Researcher: How does an antibody grip a helical surface where lysines, arginine and acidic residues crowd around a few hydrophobic side chains? That is the problem on SWAP1, a SURP domain protein from Arabidopsis thaliana.

The target is: LPADVAMELNGVLGNLNGTKESIKSAKIWFMQRSPFAPALAEALRDRVFAMDDSDRQMHIVYLANDILFDSLQRRTNLHEFDNEALAFRPILGSMLGRIYHFPQNKEENQSRLEKILQFWASKEVFDQDTISSLEKEMKSGP

The starting Fv is: VH: QVQLQESGPGLVKPSQTLSLTCTVSGYSFTDYYIHWVRQAPGQGLEWMGSINPSGGSTSYNQKFKDRLTISKDTSKNQVVLTMTNMDPVDTATYYCARDLYFGEYYFDYWGHGTLVTVSS VL: DIVMTQTPLSLPVTPGEPASISCRASQSVSSYLAWYQQKPGQAPRLLIYDASNRATGIPPRFSGSGYGTDFTLTINNIESEDAAYYFCQQYDNLPYTFGEGTKVEIK

In silico complex, binder last:
Amino acid sequence: LPADVAMELNGVLGNLNGTKESIKSAKIWFMQRSPFAPALAEALRDRVFAMDDSDRQMHIVYLANDILFDSLQRRTNLHEFDNEALAFRPILGSMLGRIYHFPQNKEENQSRLEKILQFWASKEVFDQDTISSLEKEMKSGP
Amino acid sequence: QVQLQESGPGLVKPSQTLSLTCTVSGYSFTDYYIHWVRQAPGQGLEWMGSINPSGGSTSYNQKFKDRLTISKDTSKNQVVLTMTNMDPVDTATYYCARDLYFGEYYFDYWGHGTLVTVSS
Amino acid sequence: DIVMTQTPLSLPVTPGEPASISCRASQSVSSYLAWYQQKPGQAPRLLIYDASNRATGIPPRFSGSGYGTDFTLTINNIESEDAAYYFCQQYDNLPYTFGEGTKVEIK
Repeated sequence: LPADVAMELNGVLGNLNGTKESIKSAKIWFMQRSPFAPALAEALRDRVFAMDDSDRQMHIVYLANDILFDSLQRRTNLHEFDNEALAFRPILGSMLGRIYHFPQNKEENQSRLEKILQFWASKEVFDQDTISSLEKEMKSGP
Repeated sequence: QVQLQESGPGLVKPSQTLSLTCTVSGYSFTDYYIHWVRQAPGQGLEWMGSINPSGGSTSYNQKFKDRLTISKDTSKNQVVLTMTNMDPVDTATYYCARDLYFGEYYFDYWGHGTLVTVSS
Repeated sequence: DIVMTQTPLSLPVTPGEPASISCRASQSVSSYLAWYQQKPGQAPRLLIYDASNRATGIPPRFSGSGYGTDFTLTINNIESEDAAYYFCQQYDNLPYTFGEGTKVEIK
């Protein structure tokens, strides 16, 4: 990940505050850097692990959600994952697991994360086998 | 069962401050943004602003930012709209509506609305 | 602000016939568009979200289509209870904005 992109990412995540416009702005920035999607997704997972505030961790999950929906709308083959879906798949299990087992707001966040997985299944962001695998990874922890 | 209910005065004099309350039930208060939308008689809908239930962060339509405050009371499951310096053009039915915190950006449940008339 | 323009503003219909309402955005809103029904003295009721998905409990005679700037709400087999105002709403950019509404009336 280039140093200038990494520095920009820190600024973007610093402006993430739980409003829909802050999440949308971060998503627009991310989508403009689609070639770096795998490294950026990994950096988002690493940031969730470094955070000690589950509200801020959830903001990153909502950012990932917005990115995945933007990329889904651009998907040219309904039966193949798009670039961003492929970038996020390997890191989502551990990212969600970190929050699922985090002590702050644990019950609320567990419910929210289960709802997000159901939402992704219902919108076909990922196929059912992938959703089942993510749920298993999430509940098992990182 | 999901319910949103607006309450407040039906009549406000020009230059006074309006305070409306949206009380919600049947769902977890912190899972949904609450929005305020108004509709002048015989006219379309106008989005005013919203509040994130989890942290209290607000977004306002720029048209109203200098006189509109949206706040919450989590213990009462309430969101409060406060608007200063009311004018007769602010006469409208005021609705609260909810919007899922993630993944849904449209209003799936609305309150019944409360008519506010601004007149001397 | 994104301007949402609805046509027609008034639409007389006969029960059993189809009706269509158009909504045009001043810039692309992708698929981030909802349709609402509002009966006199009542709050809006969500019909369609994401341009084409029916909300829970909405009968299949309601359908939506479109992408980008041009969207259509179609009501097949109009029933008398469908007499109402219909609004589109974009949720791509703040502020959220609504169409002026279309009054559907039974003839």

Modeller: All structures and binding changes here come from prediction, with nothing measured experimentally. Numbering runs sequentially along each chain; antibody residues are marked heavy or light, and the rest are the target's. Initially, heavy D99 pairs with K20 and heavy D31 with R112 and K115, while heavy F102 lies against Y62, I116 and F119.

Researcher: With that as the template, what does heavy S57Y/E104Q with light L94Y do? Heavy S57 hydrogen-bonds to the N17 backbone, heavy E104 contacts K20 and F119, and light L94 touches E21.

Modeller: It slightly underperforms in silico. Heavy Y57 spreads over N17, G18, T19 and H59, heavy Q104 loses F119, and light Y94 still touches E21. The added packing may not repay the lost contacts.

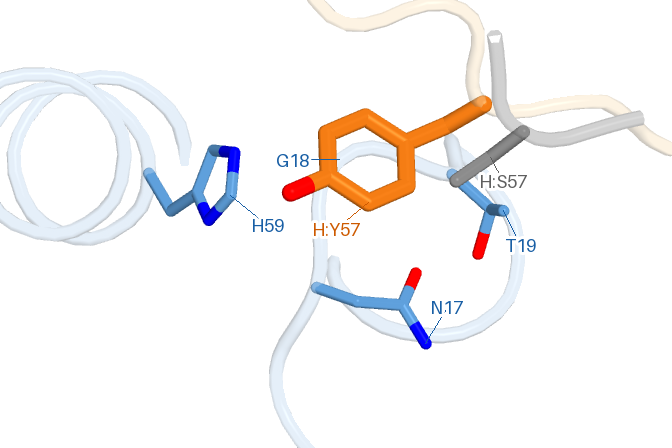
Heavy S57Y beside target N17, G18, T19 and H59, with the old side chain gray, the new orange and the target blue. In every panel, a dashed line is a polar contact in that particular model; the text follows the consensus of the predictions, so the two can differ.

Researcher: What about light N53D/L94W? Light N53 has no stable partner, and light L94 rests on E21.

Modeller: A slight predicted gain makes this the template. Light W94 covers K20 as well as E21, while light D53 finds no partner. The broad indole plausibly helps, though neither change is isolated.

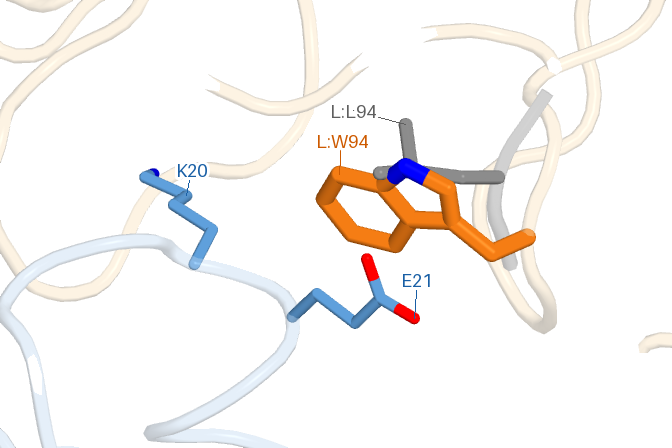
Light L94W beside target K20 and E21.

Researcher: Heavy Y101 leans on Y62. How does heavy Y101W fare?

Modeller: It is predicted to improve binding and is kept. Heavy W101 reaches M58, Y62, R112 and I116, suggesting that this largely nonpolar patch suits a more hydrophobic ring in CDR-H3.

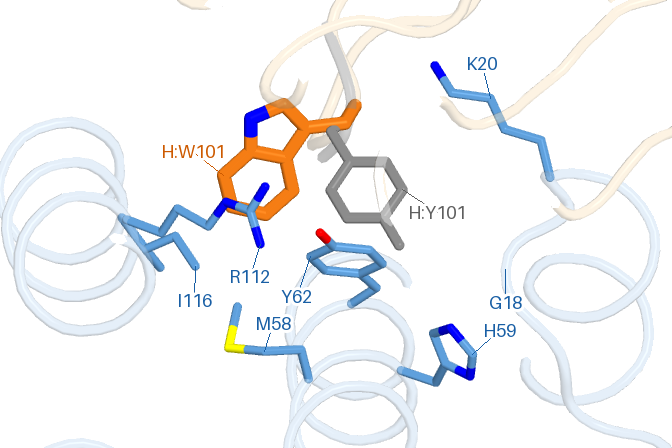
Heavy Y101W among target M58, Y62, R112 and I116.

Researcher: And light W94H/Y96E? Light W94 now spans K20, E21 and K24, while light Y96 grazes K20.

Modeller: The modelled interaction gets weaker. Light H94 retains only E21, and light E96 puts a negative charge near that same glutamate. Lost packing and repulsion probably both contribute.

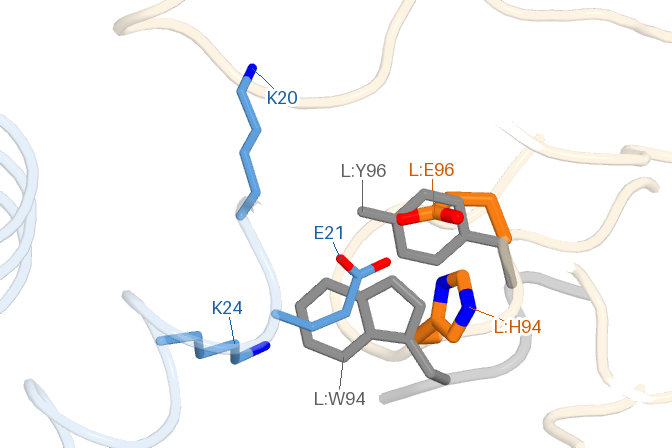
Light W94H/Y96E near target K20, E21 and K24.

Researcher: Take heavy W101Y/E104Q with light D53N. Heavy W101 covers the Y62 patch, heavy E104's backbone bonds to K20, and light D53 is unpaired.

Modeller: That is a slight predicted loss. Heavy Q104 preserves the backbone bond, but heavy Y101 touches only Y62 and R112. Giving up M58 and I116 is a likely cost.

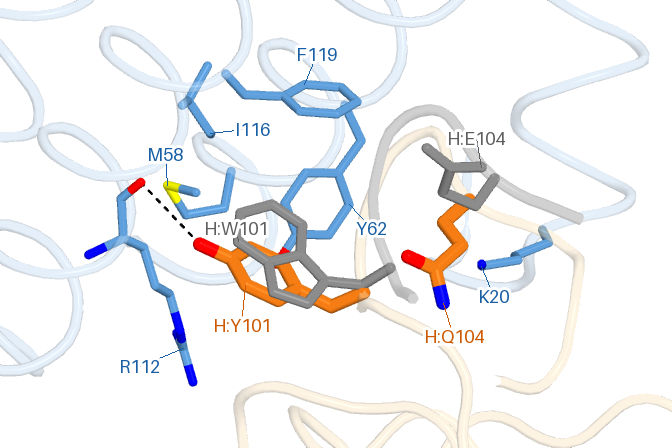
Heavy W101Y/E104Q with target K20, M58, Y62, R112 and I116.

Researcher: Suppose heavy W101Y comes with light D53N/W94F, also replacing the indole over K20, E21 and K24?

Modeller: This mutant underperforms slightly in silico. Light F94 holds K20 and E21 but misses K24, and heavy Y101 again lacks M58 and I116. Reduced coverage at either site could explain it.

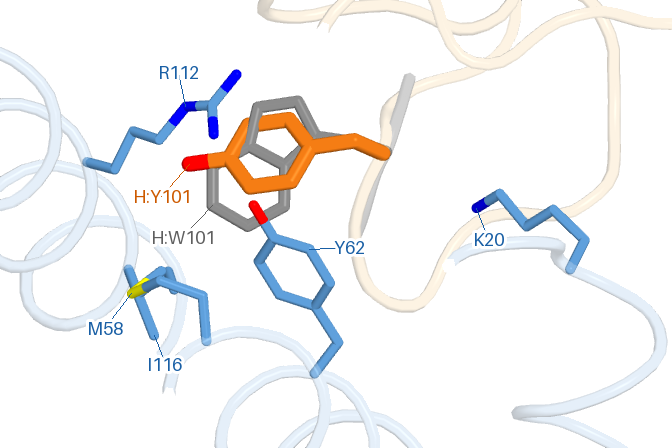
Heavy W101Y against target M58, Y62, R112 and I116.

Researcher: Heavy G103 only brushes N65. What of heavy W101Y/G103S with light D53N?

Modeller: It is predicted to impair binding. Heavy S103 meets F119 and heavy Y101 bonds to the R112 backbone, but the ring loses M58 and I116, and light W94 loses K24. Replacing glycine might also strain the loop.

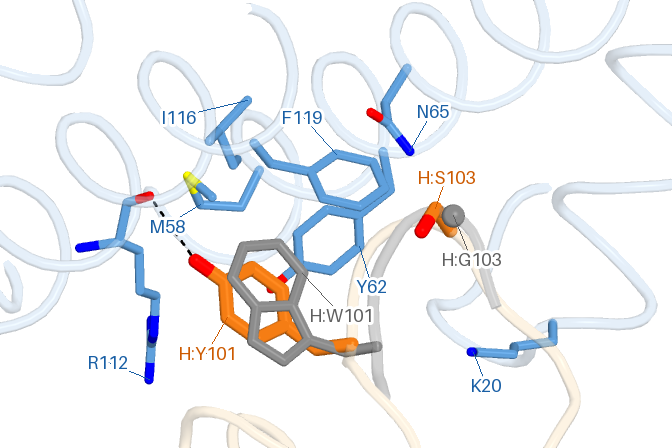
Heavy W101Y/G103S near target Y62, N65, R112 and F119.

Researcher: And heavy S50D/W101Y with light D53N? Heavy S50 makes no lasting target contact.

Modeller: The modelled interaction weakens slightly. Heavy D50 stays unpaired and heavy Y101 keeps only Y62. A new salt bridge from heavy E104 to K123 apparently cannot compensate.

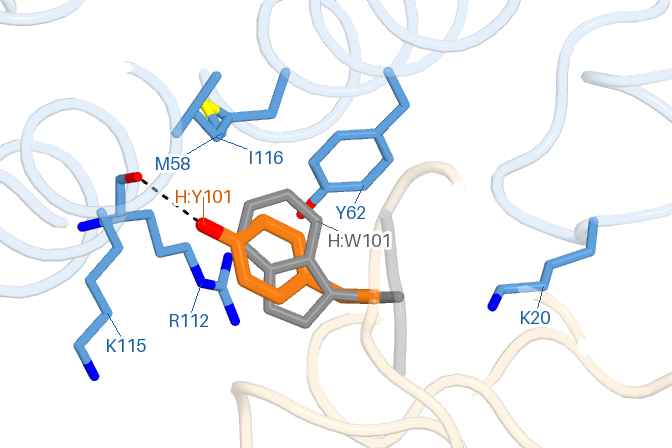
Heavy W101Y beside target Y62, R112, K115 and I116.

Researcher: What does heavy W101F with light D53N do? The template's tryptophan still touches M58, Y62, R112 and I116, and its aspartate nothing steadily.

Modeller: It outperforms in silico and becomes the template. Heavy F101 trades M58 for K115, and heavy F102 regains Y62. Light N53 remains unpaired, so I infer that a compact ring without a hydroxyl fits well between Y62, I116 and the hydrocarbon stems of R112 and K115.

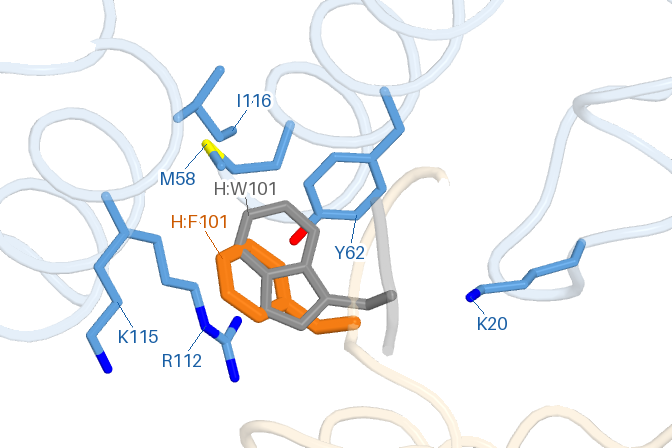
Heavy W101F among target M58, Y62, R112, K115 and I116.

Researcher: From there, what about heavy F101Y/E104P? Heavy F101 has those contacts, and heavy E104's backbone bonds to K20.

Modeller: The result is a predicted loss. Heavy P104 keeps the bond and adds F119, but heavy Y101 retreats to Y62 alone. Its hydroxyl may be costly to bury, although proline's rigidity could matter too.

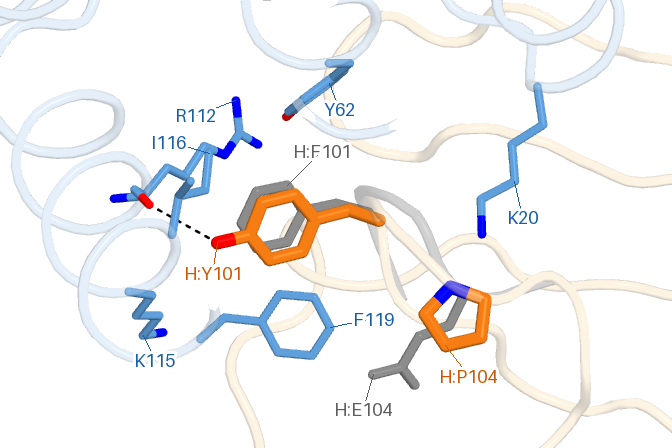
Heavy F101Y/E104P with target K20, Y62, I116 and F119.

Researcher: Light D92 holds K24 through a salt bridge and a backbone hydrogen bond. How does light D92E fare with heavy F101Y?

Modeller: Binding is predicted to weaken. Light E92 preserves both links, while heavy Y101 bonds to the R112 backbone but loses K115 and I116. That makes the tyrosine the likelier cause.

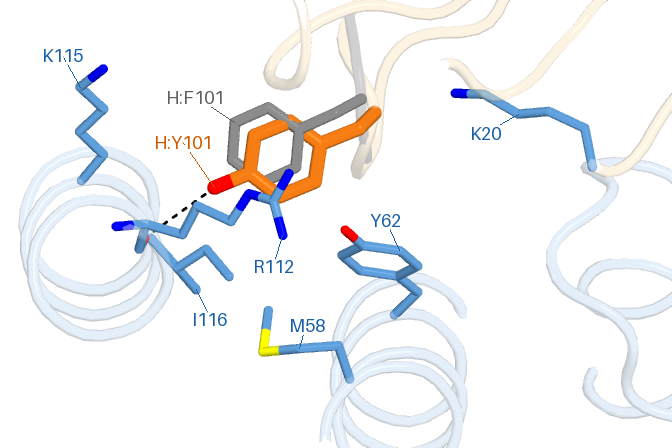
Heavy F101Y near target Y62, R112, K115 and I116.

Researcher: And heavy F101Y with light W94Y, where the tryptophan lies across K20, E21 and K24?

Modeller: The modelled interaction gets far weaker. Heavy Y101 keeps only Y62, and light Y94 only E21. Loosening two separate patches at once may explain the size of the drop.

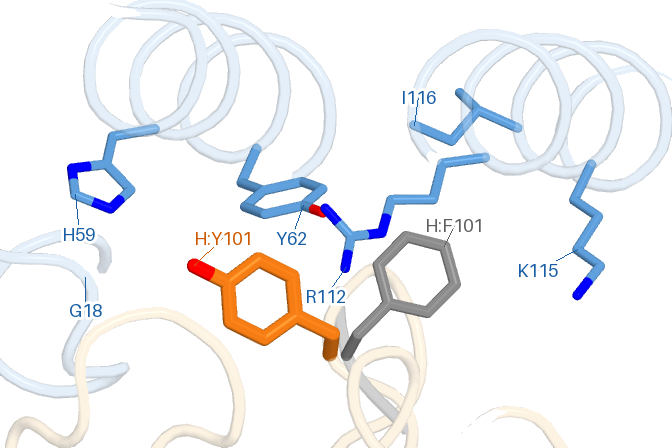
Heavy F101Y alongside target H59, Y62, R112 and I116.

Researcher: Consider heavy S57Y/F101Y/E104Q. Heavy S57 now rests on G18, heavy F101 fills its patch, and heavy E104 bonds to K20.

Modeller: The mutant underperforms in silico. Heavy Y57 adds N17 and H59, and heavy Q104 retains K20, but heavy Y101 again touches only Y62. Extra packing in CDR-H2 seems not to offset that.

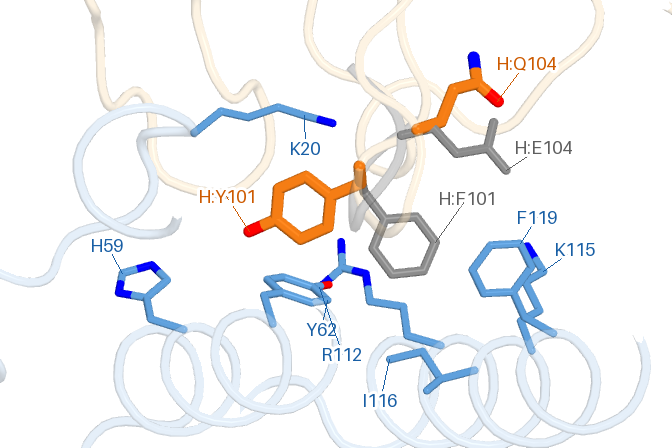
Heavy F101Y/E104Q with target K20, Y62, K115 and I116.

Researcher: What about heavy F101H alone, replacing the ring against Y62, R112, K115 and I116?

Modeller: It is predicted to impair binding. Histidine touches and hydrogen-bonds to Y62 but releases the others. This isolated change suggests that nonpolar coverage is worth more here than a polar bond.

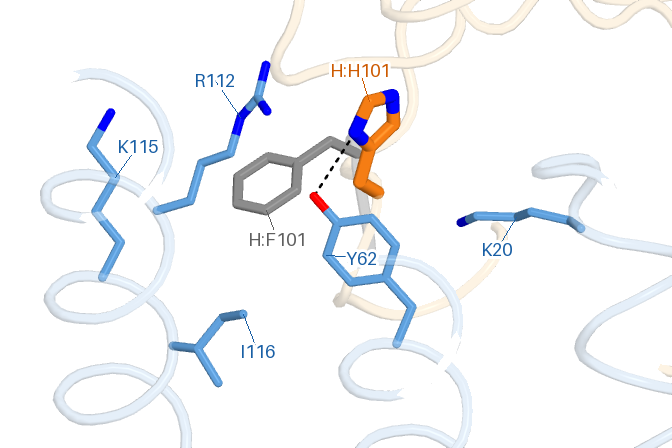
Heavy F101H among target Y62, R112, K115 and I116.

Researcher: How does heavy S57Q with light N53D/D92E do? Heavy S57 touches G18, light N53 is unpaired, and light D92 holds K24.

Modeller: The modelled interaction gets stronger, and all three enter the template. Light D53 now forms a salt bridge with K123, while heavy Q57 keeps G18 and light E92 keeps K24. The bridge is a plausible reason, but this aspartate is unpaired in earlier templates, and no single change can take the credit.

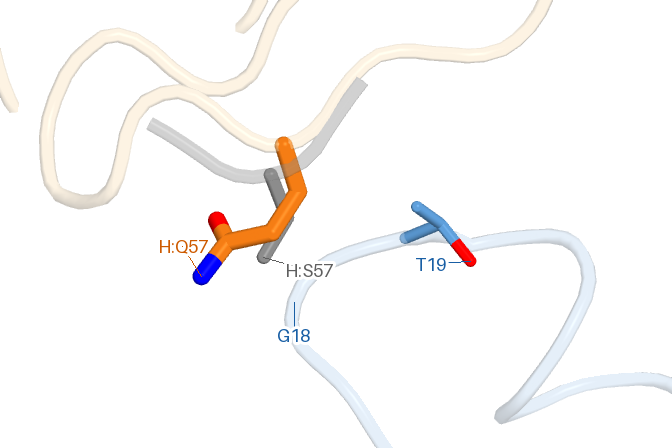
Heavy S57Q beside target G18 and T19.

Researcher: Heavy N52 hydrogen-bonds to the G18 backbone. What follows from heavy N52Q?

Modeller: A predicted loss. Glutamine touches G18 without that bond, and heavy F101 slips off K115. The extra methylene probably puts the amide out of position.

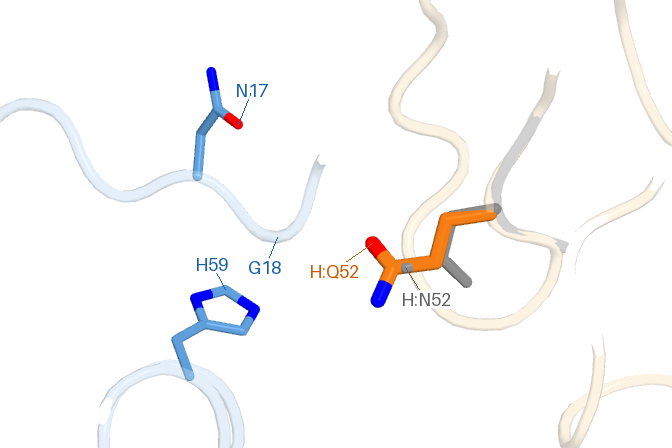
Heavy N52Q near target N17, G18 and H59.

Researcher: And heavy S54R? The serine scarcely reaches E108 and R112.

Modeller: Predicted binding is about unchanged, so the template stays. Heavy R54 forms salt bridges with D55 and E108 and bonds to N109, but sits near the positive R112. Repulsion and the cost of shedding water may cancel the attraction.

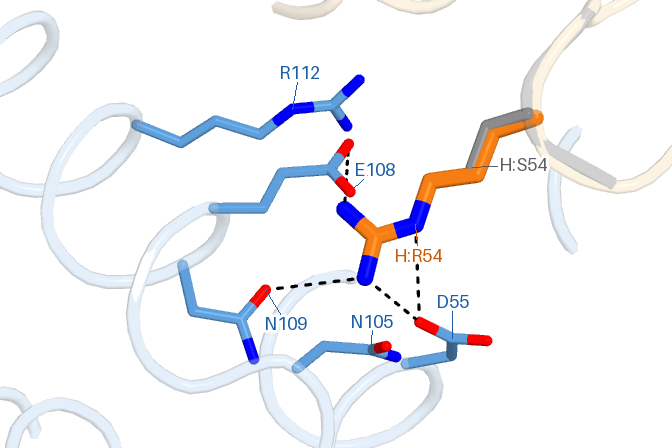
Heavy S54R among target D55, E108, N109 and R112.

Researcher: What does heavy E104Q do alone? In this template, the glutamate has no persistent contact.

Modeller: It performs about equally in silico and is not kept. Heavy Q104 bonds to K20 through its backbone, and heavy Q57 and light Y32 gain bonds to N17 and Q73, respectively. The contacts do not explain the flat result.

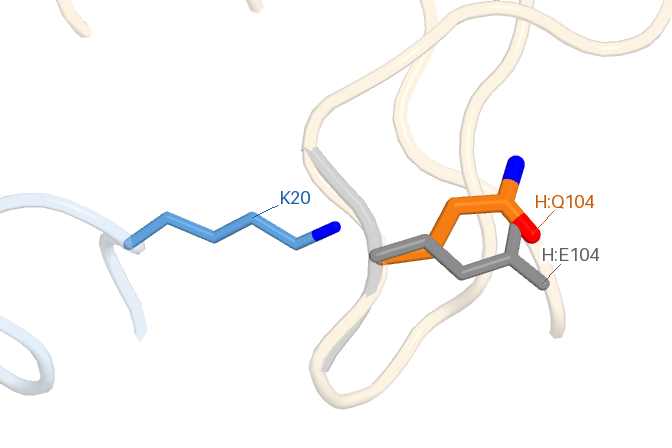
Heavy E104Q beside target K20.

Researcher: Which design comes out best overall?

Modeller: The one carrying heavy S57Q/Y101F and light N53D/D92E/L94W. It far outperforms the start in silico, with a confidently predicted interface.

Its sequence is: VH: QVQLQESGPGLVKPSQTLSLTCTVSGYSFTDYYIHWVRQAPGQGLEWMGSINPSGGQTSYNQKFKDRLTISKDTSKNQVVLTMTNMDPVDTATYYCARDLFFGEYYFDYWGHGTLVTVSS VL: DIVMTQTPLSLPVTPGEPASISCRASQSVSSYLAWYQQKPGQAPRLLIYDASDRATGIPPRFSGSGYGTDFTLTINNIESEDAAYYFCQQYENWPYTFGEGTKVEIK

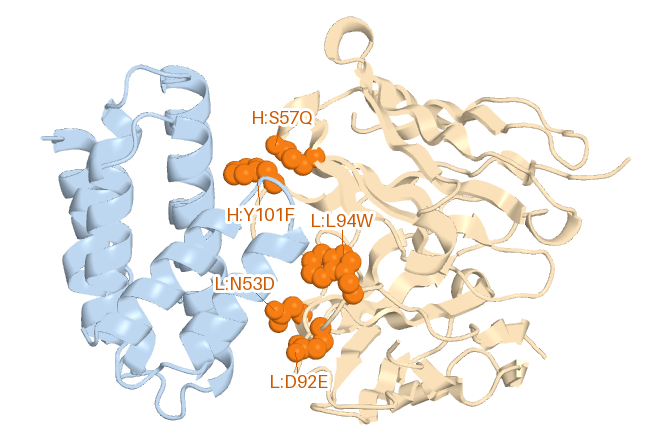
The whole final complex, with the target pale blue, the binder pale orange and side chains differing from the start as orange spheres.

Researcher: So what does this target want from a binder?

Modeller: The predictions favor two aromatic anchors. One is phenylalanine at heavy 101, against Y62, R112, K115 and I116, with heavy F102 extending the patch to F119. The other is tryptophan at light 94, broad enough to span K20, E21 and K24.

Around them, the favored design sets acids against the target's bases: heavy D31 at R112 and K115, heavy D99 at K20, light E92 at K24 and light D53 at K123. Heavy Y33 and heavy N52 bond to the G18 backbone, and heavy Y105 to D66. Several of these positions are never varied, so their value is inferred from contacts.

The predictions disfavor tyrosine or histidine at heavy 101 and a longer amide at heavy 52. Smaller rings at light 94 and an acid at light 96, near E21, also look unfavorable, though only in combined changes. Added salt bridges offer no predicted gain at heavy 54, where a like charge sits close by.